Researcher: The target is a surface-adhesin E family protein from Limnohabitans sp. Its site consists of strands, loops and a little helix, and the binder is a nanobody.

Target sequence: MNNPDGLFFIDTKSVTEEDGIKKVWSALDYKKPQTTSNGKTYMSLQSQVQVNCKRKMARVLHMTYYSEAMLKGDTVYRQGMLHEWMEIDPSSPIYKIARKIC

Starting nanobody: QVQLVESGGGLVQAGGSLRLSCAASGFTISSNQFWWYRQAPGKEREWVAAIILPLGFIWYADSVKGRFTISRDNAKNTVYLQMNSLKPEDTAVYYCNVIRPVGLDSTASYWGQGTQVTVSA

This is the structural model for those sequences.
């Protein structure tokens, strides 16, 4: 059973495809407040990912962490593109994304 | 305080298996990047596997791909490295590393003490 870290949302209307690669926006509302190393709180994140459905691989284009749920409040942390194609953990949200859009 | 404690190392014959554990405390693992590194005597520390949470992207070094598997158990706040088909060249101290957000464009890195893995011919 997959136990997500919170309420997970896939924006299926945001799905685009280019050169056999699908791209989608998603969001996560954490069940519990998360903390940075300096003690700031974040409660949600927004991400854009690419999925290669044939290879069953994915990568991060962008992740943004917000202080409040539902992508509200201050931006706490940003992660830019991770260029490497990575495998998909079947017990994690990225697997659900792949199943939904592939 | 952030703490990572590795366990599960030991002596094993070539072809054998070990499972390493990285128990985290002082934070939940659900929102961080976790890396396994290893360092053999006289060599530079090298990465072997990573899991990028919360979405669950996984990456392996070519030298261990197909033999090692990174995983996690959120309930136990622990990240694992399952090492199969071990070879003498896998002999090293294995370290768990976590990368945590600090501010908008910054992170902090935390290391465990390491656990010795020795693979005999």
């Amino acid at each position: 059973m997959n136990n997500p870290d919170g309420l997970f949302f896939i924006d299926t209307k945001s799905v685009t495809e280019e050169d056999g690669i699908k791209k989608v926006w998603s969001a996560l509302d954490y069940k519990k407040p998360q903390t940075t190393s300096n003690g700031k709180t974040y409660m949600s994140l927004q991400s854009q990912v690419q999925v290669n459905c044939k290879r069953k691989m994915a990568r991060v284009l962008h992740m943004t962490y917000y202080s409040e749920a539902m992508l509200k409040g201050d931006t706490v942390y940003r992660q830019g593109m991770l260029h490497e194609w990575m495998e998909i953990d079947p017990s994690s949200p990225i697997y659900k994304i792949a199943r939904k859009i592939c | 305080q952030v703490q990572l404690v590795e366990s599960g190392g030991g002596l094993v014959q070539a072809g054998g298996s070990l499972r390493l554990s990285c128990a985290a405390s002082g934070f939940t693992i659900s929102s961080n990047q976790f890396w396994w590194y290893r360092q053999a005597p006289g060599k530079e520390r090298e990465w072997v596997a990573a899991i990028i949470l919360p979405l669950g992207f996984i990456w392996y070094a070519d030298s261990v791909k197909g033999r090692f598997t990174i995983s996690r158990d959120n309930a136990k706040n622990t990240v694992y490295l399952q090492m199969n088909s071990l070879k003498p060249e896998d002999t090293a101290v294995y370290y768990c590393n976590v990368i945590r957000p600090v501010g908008l464009d910054s992170t902090a890195s935390y290391w465990g003490q390491g656990t010795q893995v020795t693979v005999s011919a």

Modeller: The structures and binding effects discussed here are computed, not measured. Numbering runs sequentially along each chain, without an antibody scheme.

At the start, the binder's CDR2 loop covers hydrophobic target residues: Pro54 lies against Leu28 and Leu45, Leu55 against Phe8, and Phe57 against Val49, Val60 and Ile94. CDR3 reaches the target's Ser37 and the stretch from Thr75 to Arg78.

Researcher: What does changing the binder's tryptophan 59 to arginine, in CDR2, do?

Modeller: It ranks better and becomes the baseline, the design to beat. Arginine keeps tryptophan's packing against target Met86, so that contact apparently needs no large ring. Binder Ile52 also reaches Met86, and binder Arg100 gains a hydrogen bond to target Ser37.

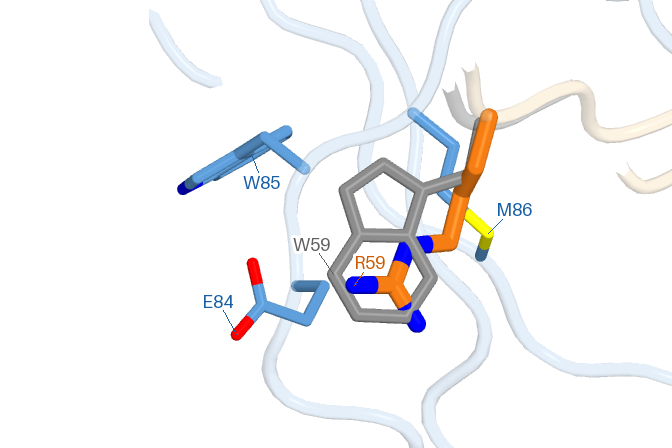
Tryptophan 59 to arginine, with the old side chain gray, the new one orange, and target Glu84, Trp85 and Met86 blue. Only one of the repeated predictions is pictured each time, with dashes for its possible hydrogen bonds; the text goes by what most predictions agree on, which may be fewer bonds.

Researcher: And threonine 28 to valine, in CDR1?

Modeller: That comes out behind in the prediction, so threonine stays. Its hydroxyl hydrogen-bonds to target Gln34, which the similarly sized but nonpolar valine only grazes. The missing bond is the likely cost.

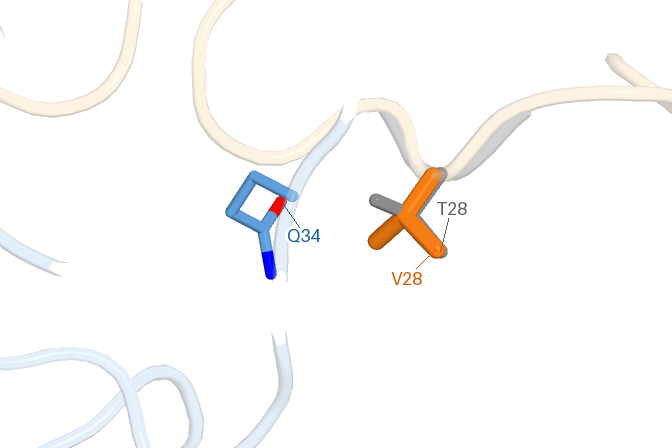
Threonine 28 to valine, beside target Gln34.

Researcher: What about serine 30 to asparagine, in the same loop?

Modeller: This variant ranks better and is carried forward. Serine hydrogen-bonds to target Gln34. Asparagine instead bonds to and rests against target Asp5, while its backbone bonds to target Tyr30. The longer amide seems to suit this polar edge, where binder Asn74 now touches Asp5 too.

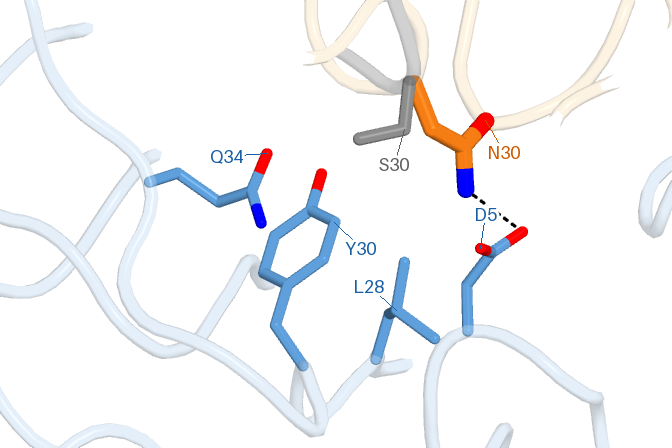
Serine 30 to asparagine, with target Asp5, Tyr30 and Gln34.

Researcher: Suppose we combine threonine 28 to serine, serine 31 to valine and arginine 59 to isoleucine.

Modeller: Together they rank worse, and none is kept. Position 28 loses its hydrogen bond to target Gln34. Val31 packs against target Tyr30 and Tyr42 but lacks serine's bonds to target Tyr42 and Tyr65, while Ile59 still touches target Met86. Lost hydrogen bonding may explain the result, though no substitution is isolated.

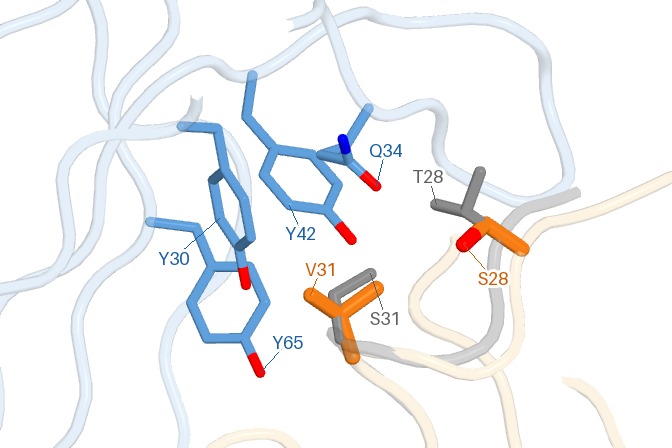
Serine 31 to valine and threonine 28 to serine, with target Tyr30, Gln34, Tyr42 and Tyr65.

Researcher: How does phenylalanine 57 to tyrosine fare in CDR2?

Modeller: It falls far behind the baseline. The ring keeps most of its neighbours but loses target Val49, and I suspect the added hydroxyl is costly to bury in this largely nonpolar patch. New salt bridges elsewhere, to target Glu84 and Asp89, do not compensate.

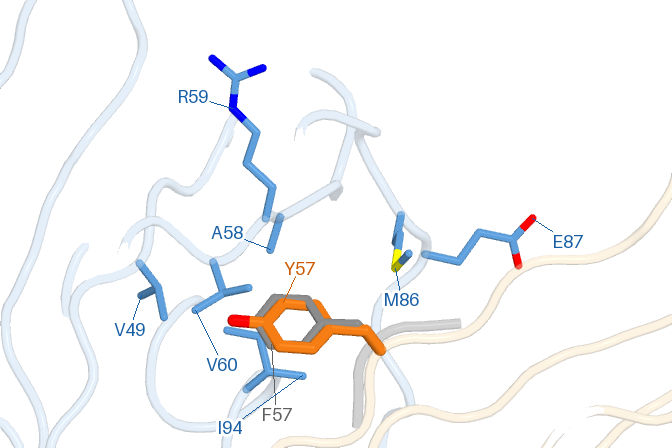
Phenylalanine 57 to tyrosine, among target Val49, Val60, Met86 and Ile94.

Researcher: And proline 54 to lysine?

Modeller: It ranks far worse. Proline rests on target Leu28 and Leu45, where a long, charged side chain would plausibly be unwelcome. The variant cannot be placed reliably, so there are no new contacts to interpret.

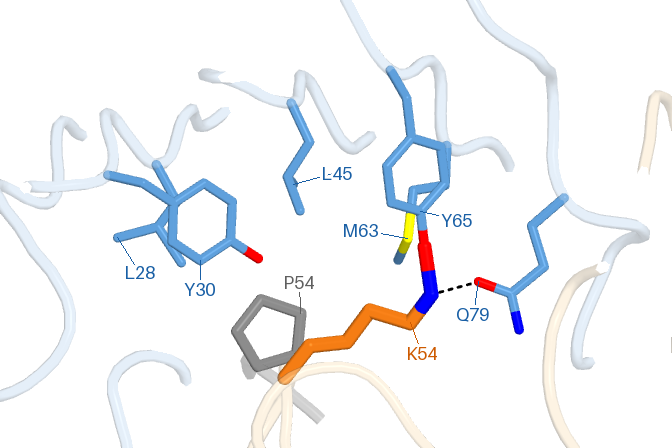
Proline 54 to lysine, near target Leu28 and Leu45.

Researcher: What about phenylalanine 57 to leucine, isoleucine 58 to leucine and arginine 59 to tyrosine together?

Modeller: They come out ahead, and all three enter the baseline. Leu57 covers phenylalanine's patch except for target Val49, so that contact seems dispensable. Leu58 preserves a backbone hydrogen bond with target Glu87. Tyr59 keeps the packing against target Glu84 and Met86 and adds a hydrogen bond to Glu84. The credit belongs to the set as a whole.

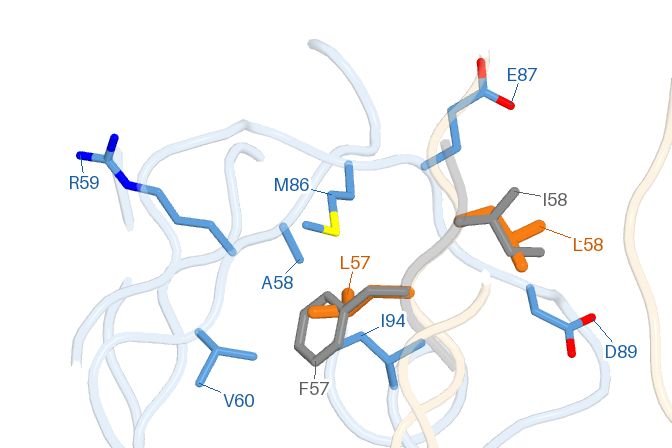
Phenylalanine 57 to leucine and isoleucine 58 to leucine, with target Val60, Met86, Glu87 and Ile94.

Researcher: Take serine 31 to alanine, proline 54 to leucine and, in CDR3, serine 106 to asparagine.

Modeller: That variant ranks far worse, and its placement is uncertain. Alanine removes the hydroxyl that bonds to target Tyr42, and leucine replaces the rigid ring lying on target Leu28 and Leu45. Ser106 only brushes target Tyr77 to begin with, but the effects cannot be separated.

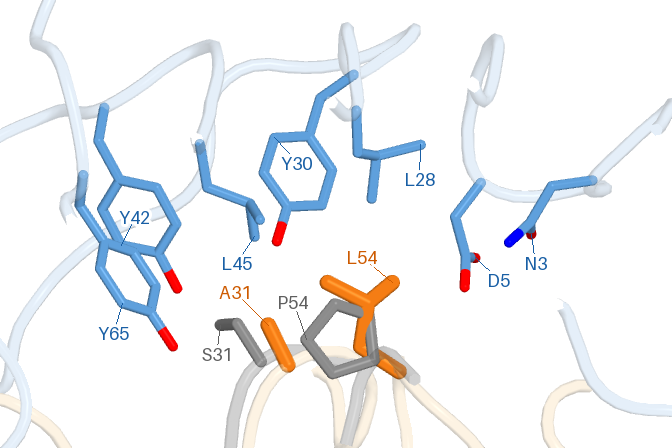
Proline 54 to leucine and serine 31 to alanine, with target Leu28, Tyr42 and Leu45.

Researcher: What happens with leucine 55 to tyrosine, in CDR2?

Modeller: The prediction puts it behind. Tyrosine retains leucine's contact with target Phe8 and backbone bond with target Ile94. It also packs more widely and hydrogen-bonds to target Ser26 and Ser47. These contacts do not explain the drop, and they show that touching more need not help.

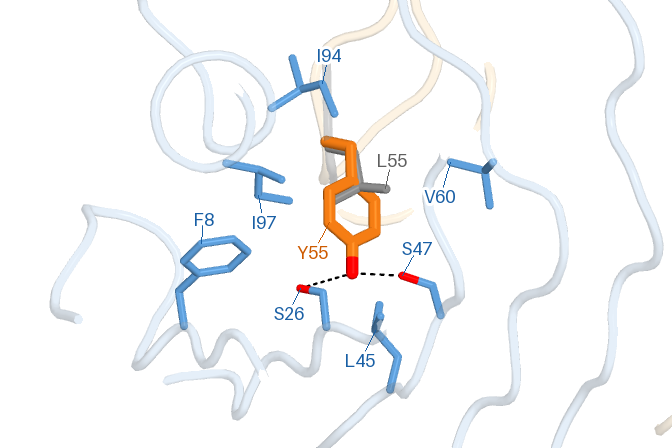
Leucine 55 to tyrosine, with target Phe8, Ser26, Ser47 and Ile94.

Researcher: And serine 31 to aspartate with leucine 55 to valine and arginine 100 to valine?

Modeller: The combination ranks far worse. Asp31 touches target Tyr42 and Tyr65 without serine's hydrogen bonds. The shorter Val55 loses target Phe8, and its backbone bonds to target Ser92 instead of Ile94. Val100, in CDR3, rests on target Ser37 and gives up arginine's bond to target Thr35. Any of these losses could contribute.

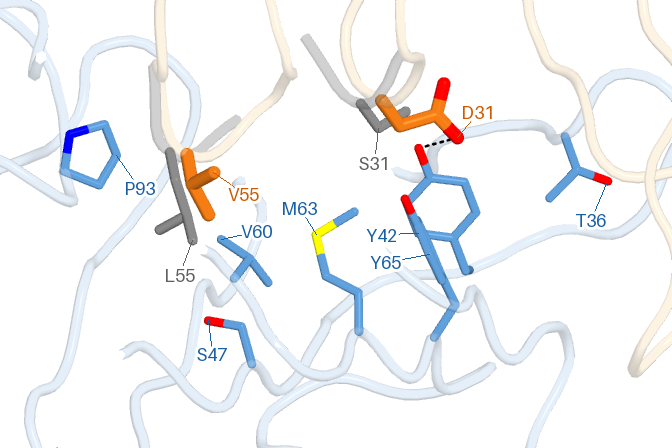
Leucine 55 to valine and serine 31 to aspartate, with target Tyr42, Tyr65 and Pro93.

Researcher: How about leucine 57 to tryptophan?

Modeller: It comes out far behind, with no dependable placement. Leucine fits among target Val60, Met86 and Ile94, and tryptophan's double ring may simply be too large there.

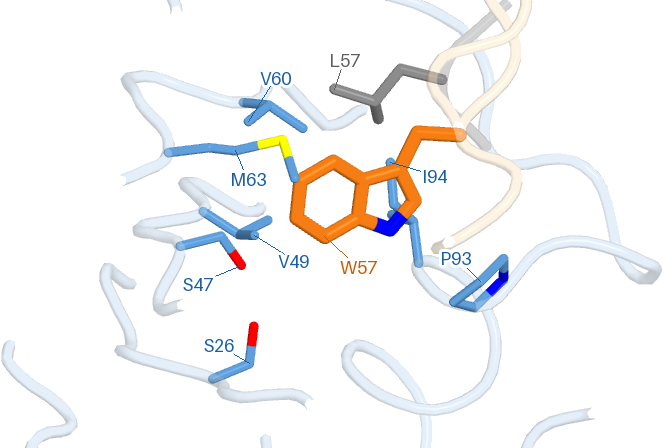
Leucine 57 to tryptophan, near target Val49, Val60 and Ile94.

Researcher: What does proline 54 to asparagine do?

Modeller: This ranks far worse than the baseline. The polar asparagine keeps target Leu45 but loses target Leu28, and neighbouring binder Leu55 loses its backbone bond with target Ile94. That suggests proline shapes the loop as well as packing.

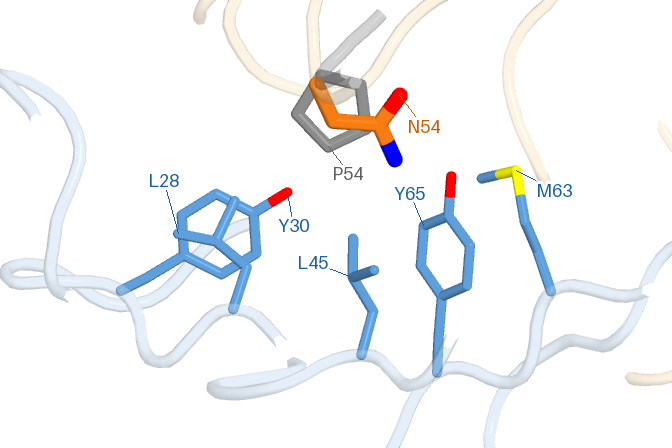
Proline 54 to asparagine, with target Leu28, Tyr30 and Leu45.

Researcher: And glycine 56 to arginine, in the same loop?

Modeller: The variant lands far behind. Glycine's backbone hydrogen-bonds to that of target Asp89. Arginine bonds to target Ser91 instead, and binder Leu55 leaves target Phe8. Having no side chain probably lets glycine bring the backbones together.

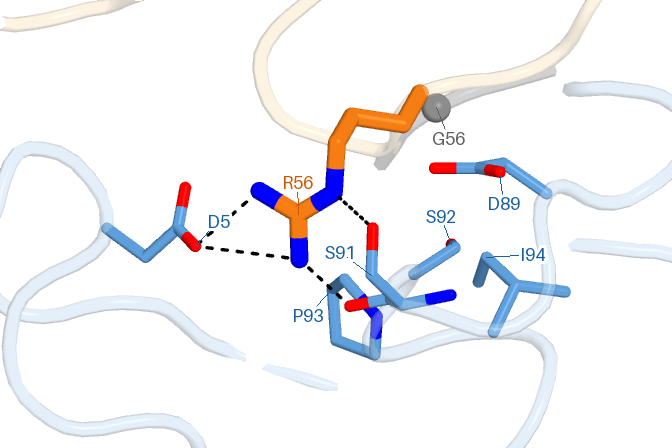
Glycine 56 to arginine, with target Asp89 and Ser91.

Researcher: Where does proline 54 to tryptophan rank?

Modeller: Far below the baseline. Tryptophan still touches target Leu45 but trades target Leu28 for Ser47 and Met63. The backbone bond between binder Leu55 and target Ile94 disappears again, consistent with a displaced loop.

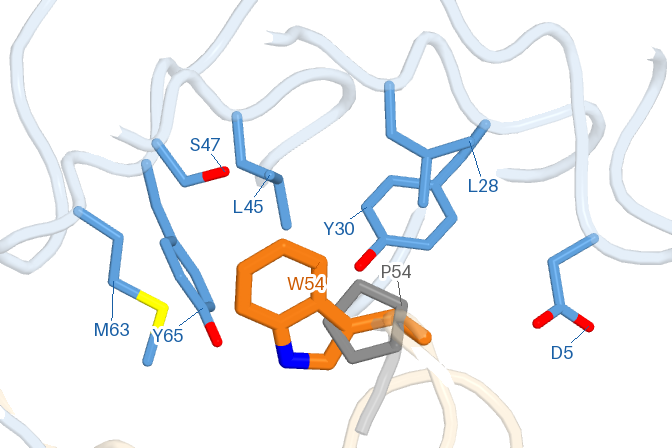
Proline 54 to tryptophan, with target Leu28, Leu45, Ser47 and Met63.

Researcher: What about arginine 100 to glutamine, in CDR3?

Modeller: It ranks far worse. Arginine hydrogen-bonds to the backbone of target Thr35, whereas the shorter glutamine engages target Ser37. Backbone bonds from binder Pro101 to target Ser37 and from binder Leu104 to target Val76 are lost, so arginine may help keep CDR3 aligned.

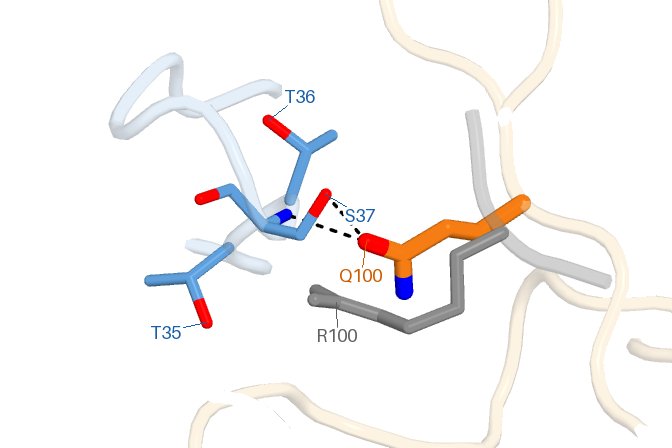
Arginine 100 to glutamine, beside target Thr35, Thr36 and Ser37.

Researcher: And proline 54 to leucine on its own?

Modeller: It comes out far behind. Leucine keeps target Leu28 and Leu45 and adds target Tyr30, yet binder Leu55 loses both target Phe8 and its backbone bond with target Ile94. That bond is missing in every proline replacement that can be placed, which suggests hydrophobicity cannot stand in for proline's backbone constraint.

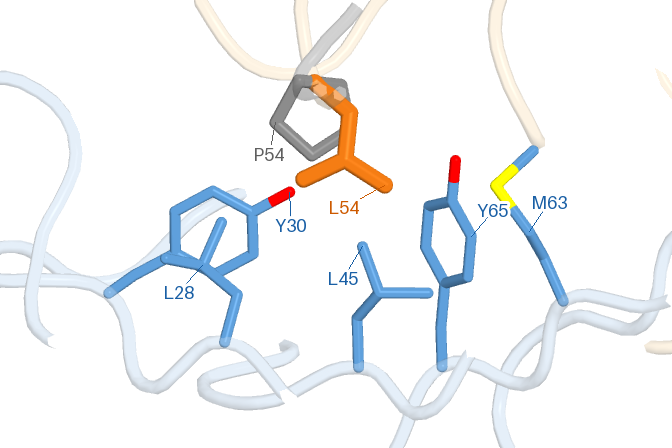
Proline 54 to leucine, with target Leu28, Tyr30 and Leu45.

Researcher: Which design is best overall?

Modeller: The one carrying serine 30 to asparagine, phenylalanine 57 to leucine, isoleucine 58 to leucine and tryptophan 59 to tyrosine, reached by way of arginine. It ranks far better than the start, and its interface is predicted with confidence.

Final sequence: QVQLVESGGGLVQAGGSLRLSCAASGFTINSNQFWWYRQAPGKEREWVAAIILPLGLLYYADSVKGRFTISRDNAKNTVYLQMNSLKPEDTAVYYCNVIRPVGLDSTASYWGQGTQVTVSA

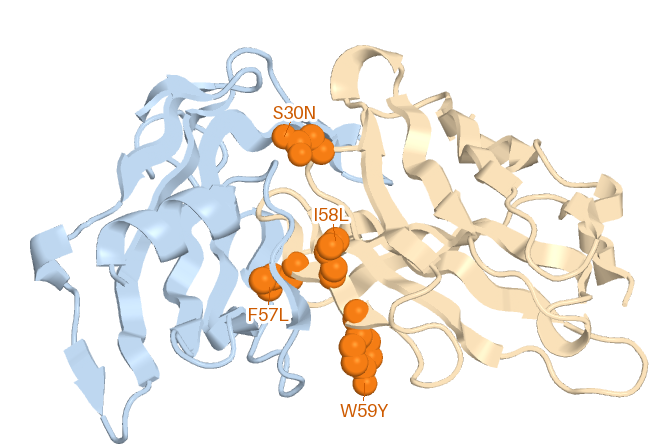
The final complex, with the target pale blue, the binder pale orange and side chains that differ from the start as orange spheres.

Researcher: So what does this target want from a binder?

Modeller: The predictions favor a CDR2 that combines compact hydrophobic packing with backbone hydrogen bonds to target Glu87, Asp89 and Ile94. On the binder, that means rigid Pro54, aliphatic Leu55, tiny Gly56 and a moderately sized nonpolar residue at 57. Leu57, Leu58 and Tyr59 are favored as a group, with the tyrosine both packing and hydrogen-bonding.

Around that core, they favor polar binder side chains: Thr28 for target Gln34, Asn30 for target Asp5, and the long Arg100 for the backbone of target Thr35. Ser31 appears to suit target Tyr42, although it changes only in combinations.

They disfavor replacing the binder's Pro54 or Gly56, placing tyrosine at 55 or 57 or tryptophan at 57, and gaining side-chain contacts at the expense of backbone hydrogen bonds.